A nanobody against a Haliotis coiled-coil-helix protein

The target was the coiled-coil-helix-coiled-coil-helix domain-containing protein 7-like from Haliotis, or possibly one domain of it.

Target sequence: MASTNGRAINEEERQNKINRSTRQASSDKNPCMTEQQMSYKCLDDNGYDREKCSMCFQNYRNCREFWSRIMTDRKRKGILPVLPAVEDREKVRAEYSHILGW

Starting nanobody, numbered sequentially rather than by an antibody scheme: QVQLVESGGGLVQSGDSLRLSCTASGRTSSILMNGWYRQAPGKRRELVADITREGRIRYADSVKGRFTISRDNTKDTVYLQMNSLKPEDTAVYYCNALSRSTMMEYWGKGTQVTVSS

Predicted complex (target, then binder):
């Protein structure tokens, strides 16, 4: 079904598949993709006024620090993969949240 | 990590022009926005102008029509052309970059601009 005027249905679908694949690969390596996207949305919603988005930026940085600490601990313990696989992340997050006090 | 090096500050007379430059190094492809801020003694640091990677520009009301921000992506350099300078423009001017990969702001060391009456 055409999403925009029916124009270039095949081209739009092809571009969407490319965009989705790119986002998927980035999410596999970035456990904080949602928090990053929230930061972009805040900027878009506020005309790129950074001061209105400082909390979103901090939330993203907190997420990155949390996973950085997890990866450091797993590396020290010899656990592979150092960045947990996507399907394991919720479990690992819960375990470390208790330990790190987050 | 992004490192920023500023140049072009100095002492000038009212009505003069001055061009500030800010060259970025490091993970420059992650820069989402660049900005120029200034801080006069006893005042808060304030935005002067910023520019997004796509070329969207904002100016403080106090500098509209006198200052122009621009970016040369091939040199990873951001410029602030300051025309019709006034004594109230006297401040330390800071270059800034917001990284999309870290959502951290990176700052230059600042360059003094002094406008004598």

The site comprised the target's helical residues Q36, S39, Y40, L43, R50, F57, Y60, R61 and R64, together with loop residues G47, Y48 and D49. All structures and binding outcomes were computed, not measured at the bench. Each round mutated the best nanobody so far, which we'll call the reference.

We began in CDR3, where variant T102→L behaved as an improved binder in the prediction. Leucine packed against target R64 as threonine had, perhaps suiting the arginine's aliphatic stem better. Nearby, binder R100 lost contacts with target Q36 and Y40, and S101 its hydrogen bond to target Y60. The mutation was kept.

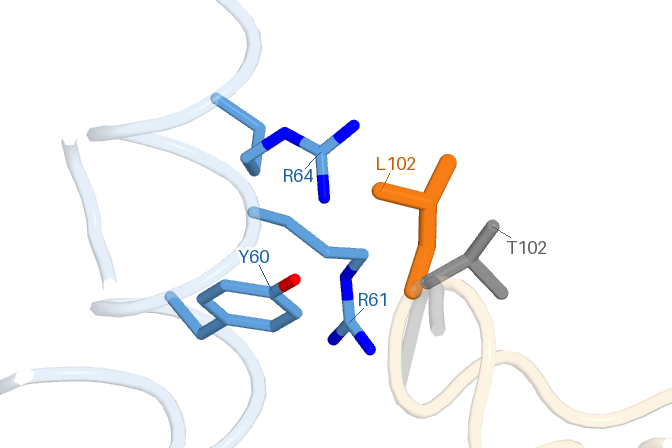
T102→L beside target Y60, R61 and R64, with the old side chain gray, the new one orange and target residues blue. Dashes in these pictures mark polar contacts in a single prediction; a bond that most other predictions lack is treated as absent in the text.

The G35→S/N96→Y/L98→Q/L102→I variant was predicted to bind far worse, and had no reliable placement on the target. In the reference, N96 hydrogen-bonded to target R50, G35 grazed it, L98 packed on R50 and F57, and L102 on R64. Crowding around R50 was plausible, but no single mutation could be blamed.

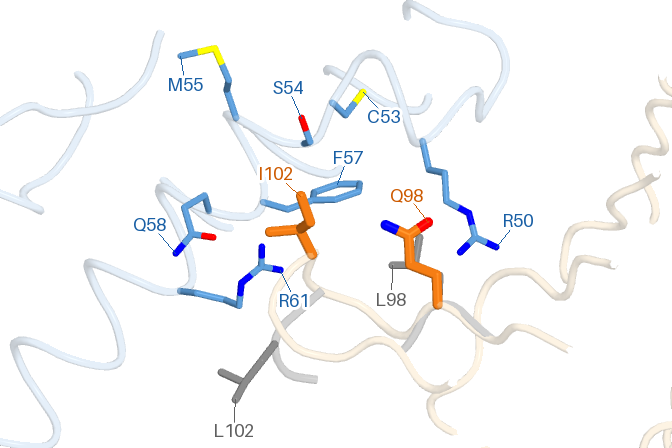
L102→I and L98→Q overlaid on the reference pose, with target residues including R50, F57 and R61.

Swapping in N96→P left predicted binding about equal. Proline gave up the hydrogen bond to target R50, while binder Y37 gained one to target E51. The old bond was apparently dispensable or compensated for. We stayed with asparagine.

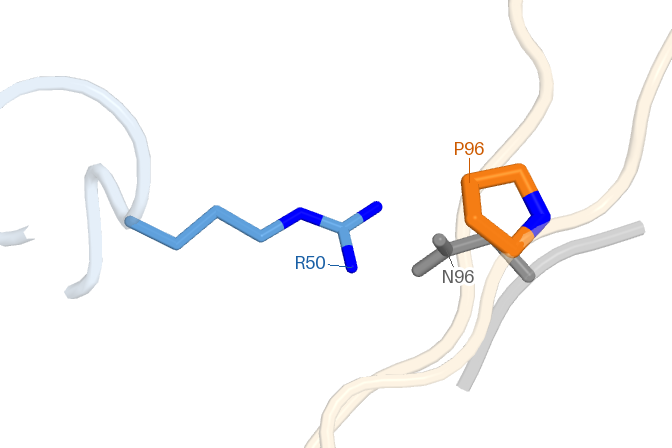
N96→P beside target R50.

With E105→K installed in CDR3, the nanobody was modelled as a far inferior binder, without a dependable pose. The glutamate had formed a salt bridge with target R50, so lysine probably turned an attraction into a repulsion.

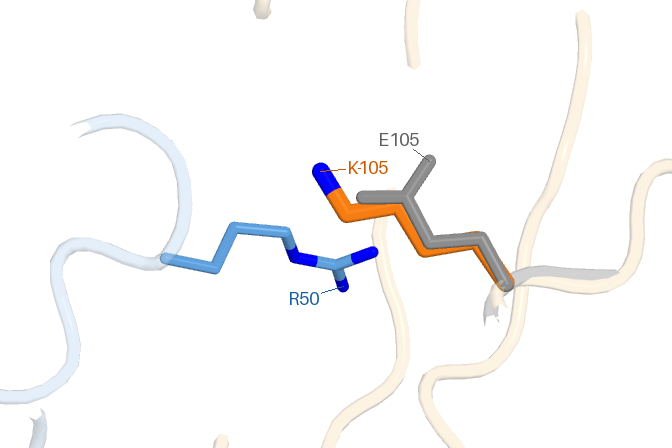
E105→K overlaid on the reference pose, beside target R50.

The L32→I/M33→Q/R56→I/M104→D variant, set against the reference, was a stronger predicted binder. In CDR1, glutamine retained methionine's packing on target Y48 and R50 and added hydrogen bonds to R50 and the Y48 backbone. The other positions loosened: 32 from target Y40, 56 from Y48, and 104 from R61. Binder S101 gained a backbone hydrogen bond to target R64. The glutamine's amide offered an appealing explanation, but it was never tested alone. All four mutations went forward.

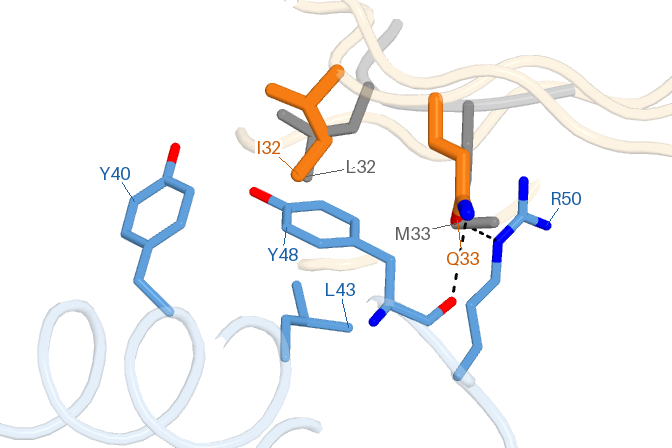
M33→Q and L32→I among target Y40, L43, Y48 and R50.

Benchmarked against this new reference, R58→L in CDR2 ranked far lower for predicted binding. Leucine still packed on target D49 but could not reproduce the arginine's salt bridge. Binder Q33 also lost a hydrogen bond to target R50, and new contacts, including a salt bridge from binder D50 to that arginine, evidently did not compensate.

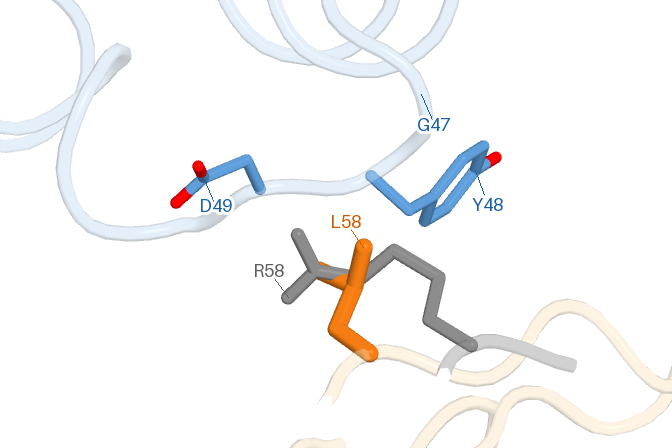
R58→L beside target G47, Y48 and D49.

Variant D104→E behaved much like the reference in the prediction. Both acids only brushed target R61, so the extra methylene seemed to offer nothing. Aspartate stayed.

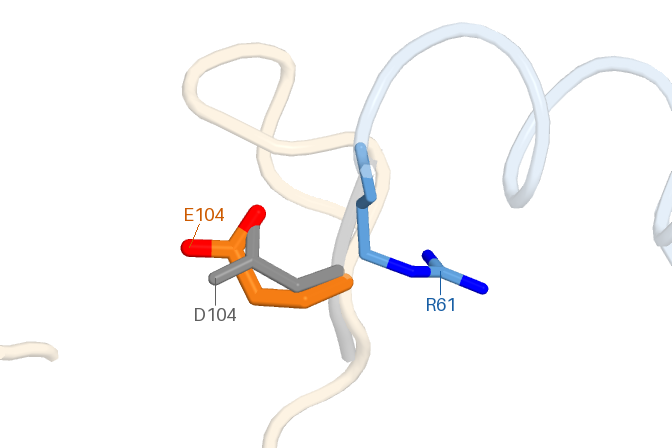
D104→E beside target R61.

The D50→Y/R58→S/S101→Y/E105→V variant was computed to bind far worse, and no convincing complex emerged. It removed the charges that paired with target D49 and R50, and put bulky rings at binder 50, near target Y48, and at 101, whose backbone had bonded to R64. The lost charges were likely contributors, though their share could not be separated.

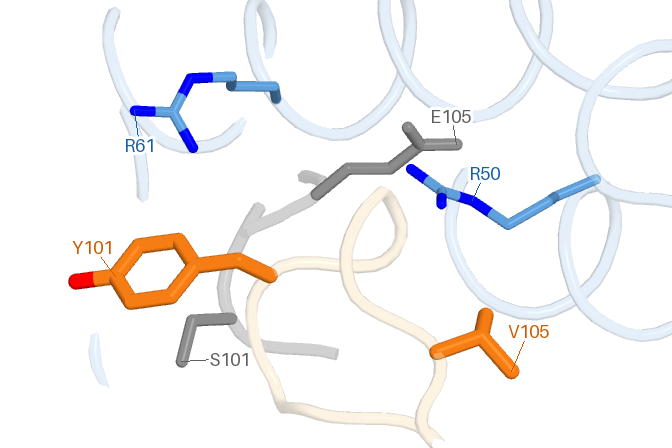
S101→Y and E105→V with target R50 and R61.

Swapping in R58→F left a far weaker predicted binder, with no trustworthy pose. Like leucine, phenylalanine had no charge to offer target D49, which suggested that hydrophobic bulk could not stand in for arginine here.

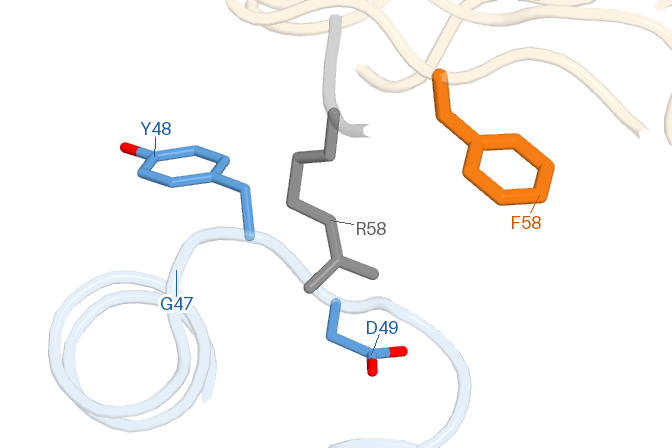
R58→F beside target G47, Y48 and D49.

With I32→E installed, the nanobody was expected to be a far inferior binder, and its placement was uncertain. Isoleucine had only skimmed target Y40, L43 and Y48, but a carboxylate may have been costly to bury against such a nonpolar patch.

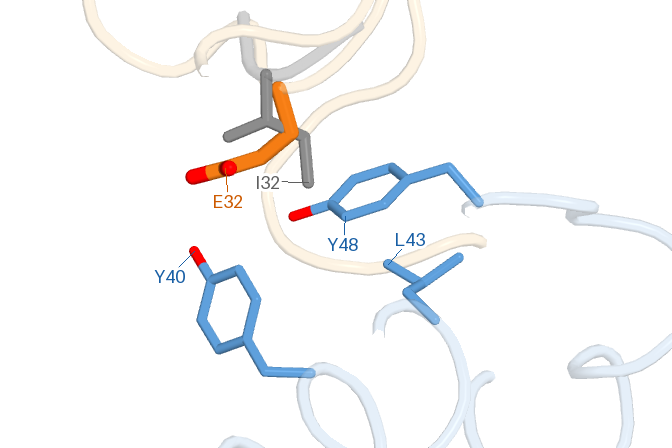
I32→E overlaid on the reference pose, near target Y40, L43 and Y48.

The N34→R variant, set against the reference, was a weaker predicted binder. Old and new CDR1 side chains alike scarcely reached target R50, so the contacts did not explain the drop. Positive charge near that arginine was one possibility.

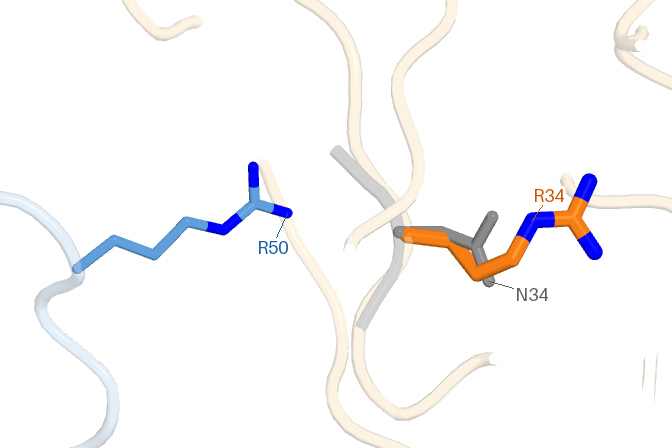
N34→R near target R50.

Benchmarked against the reference, Q33→D/N96→Q/A97→Y/R100→W ranked far lower for predicted binding. The nanobody sat differently, with D33 forming a salt bridge to target K75 and W100 packing on target S68, M71 and T72. The hydrogen bonds from binder 33 and 96 to target R50 were gone, so these attractive-looking contacts came at the expense of the original arrangement.

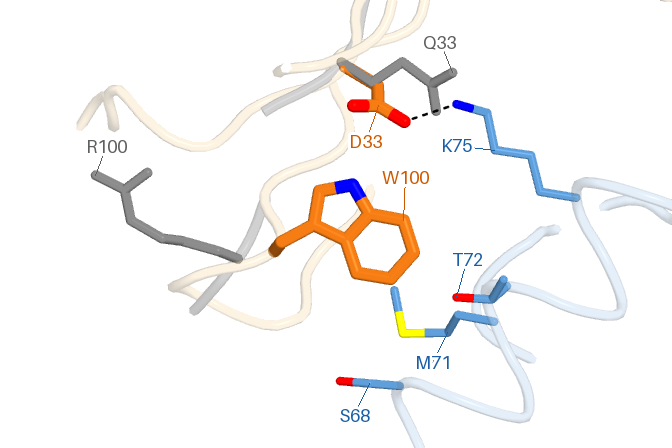
R100→W and Q33→D with target S68, M71, T72 and K75, the old binder overlaid on the new pose.

Variant N34→S/L102→T/M103→L/E105→D behaved as a badly compromised binder in the prediction. D105 kept the salt bridge to target R50, and S34 remained peripheral. However, T102 lost its hold on target R61, and L103 no longer packed on S39. Poorer packing along CDR3 may have outweighed a new salt bridge between binder D104 and target R61.

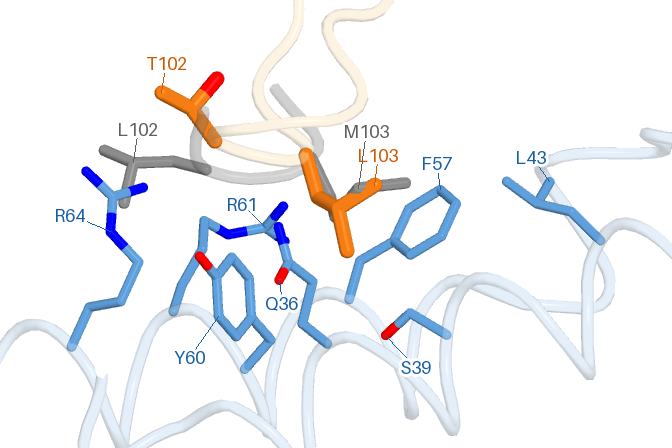
M103→L and L102→T with target residues including S39, F57, Y60, R61 and R64.

The M103→F variant was predicted to bind better. Methionine had packed on target S39, F57 and Y60; phenylalanine held these and also reached Q36, Y40 and L43, preserving the backbone hydrogen bond to R61. The broad ring apparently filled this aromatic pocket more completely, even as binder L98 and L102 gave up some packing. This became the reference.

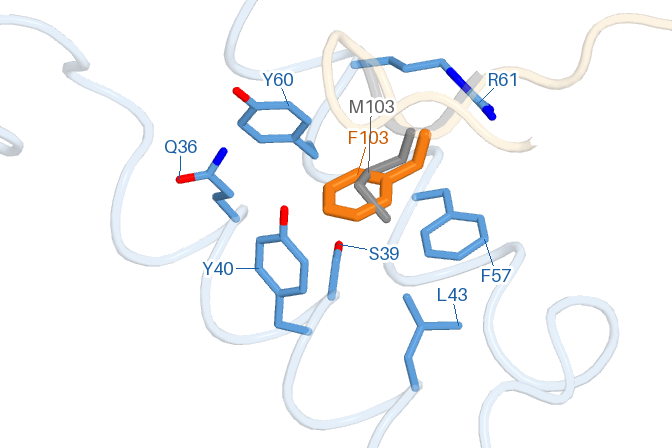
M103→F among target Q36, S39, Y40, L43, F57, Y60 and R61.

Swapping in I32→L, a return to the starting residue, left an equally good predicted binder. Leucine packed on target Y40 where isoleucine had made only glancing contact, yet either aliphatic shape seemed to serve. Isoleucine remained.

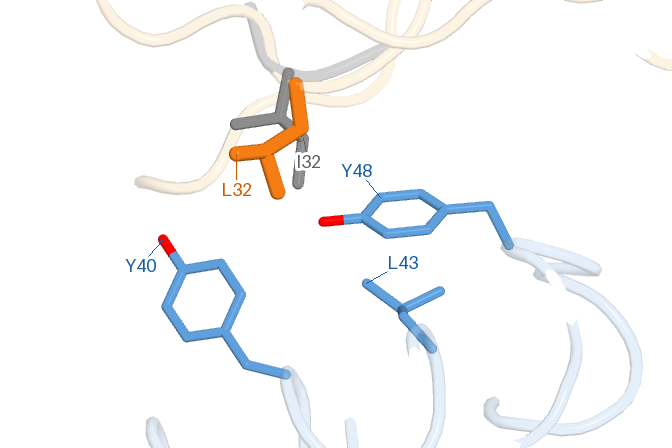
I32→L near target Y40, L43 and Y48.

With Q33→Y/N34→W/R100→W/D104→E installed, the nanobody was modelled as far inferior and could not be placed with confidence. Q33 had hydrogen-bonded to target Y48 and R50, while the other residues made only light contact. Since D104→E alone had been neutral earlier, the new aromatics were the likelier cause.

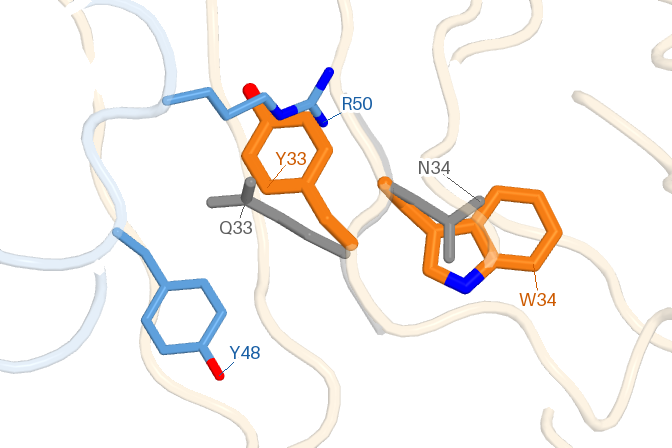
Q33→Y and N34→W overlaid on the reference pose, with target Y48 and R50.

The F103→L variant, set against the reference, was a far weaker predicted binder. Leucine still packed on target Y40, F57 and Y60, but lost Q36, S39, L43 and the backbone hydrogen bond to R61. The neighbouring binder residues rearranged their backbone bonds as well. Leucine was probably too short to span the pocket.

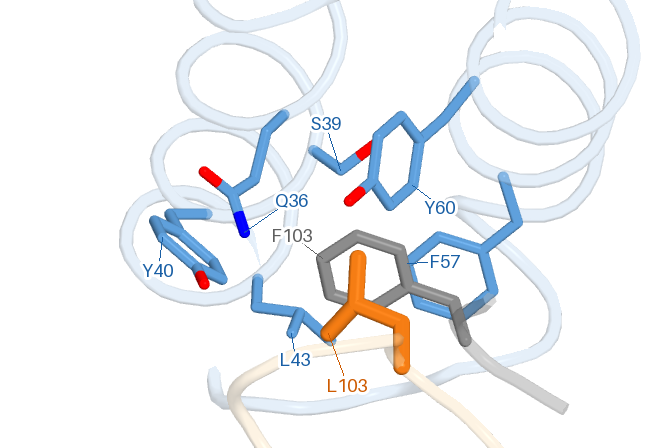
F103→L among target Q36, S39, Y40, L43, F57 and Y60.

The best design overall was therefore L32→I/M33→Q/R56→I/T102→L/M103→F/M104→D. It had a confidently modelled interface and was predicted to bind far better than the starting nanobody.

Final sequence: QVQLVESGGGLVQSGDSLRLSCTASGRTSSIIQNGWYRQAPGKRRELVADITREGIIRYADSVKGRFTISRDNTKDTVYLQMNSLKPEDTAVYYCNALSRSLFDEYWGKGTQVTVSS

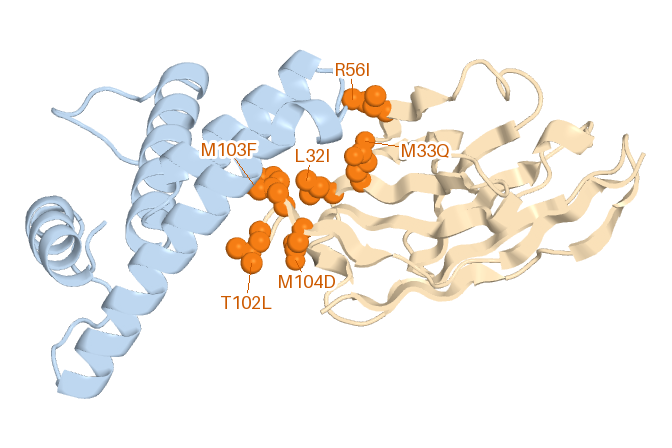
The final complex, with the target pale blue, the binder pale orange and side chains that differ from the start as orange spheres.

So what did this target want? The predictions favored a large aromatic at binder 103, in the pocket lined by target Y40, L43, F57 and Y60, with leucine at 102 against R64. Around target R50 they favored an acid at binder 105, and the best design added glutamine at 33, which also bonded to the Y48 backbone. They favored arginine at binder 58, opposite target D49, although the final model showed packing there without the salt bridge. Binder 32 took either leucine or isoleucine, 104 either acid, and 96 tolerated proline.

The predictions argued against positive charge near target R50, an acid at binder 32, hydrophobic replacements at 58, and leucine at 103. Combinations that brought several bulky aromatics to the interface also fared poorly, though those mutations were never tested separately.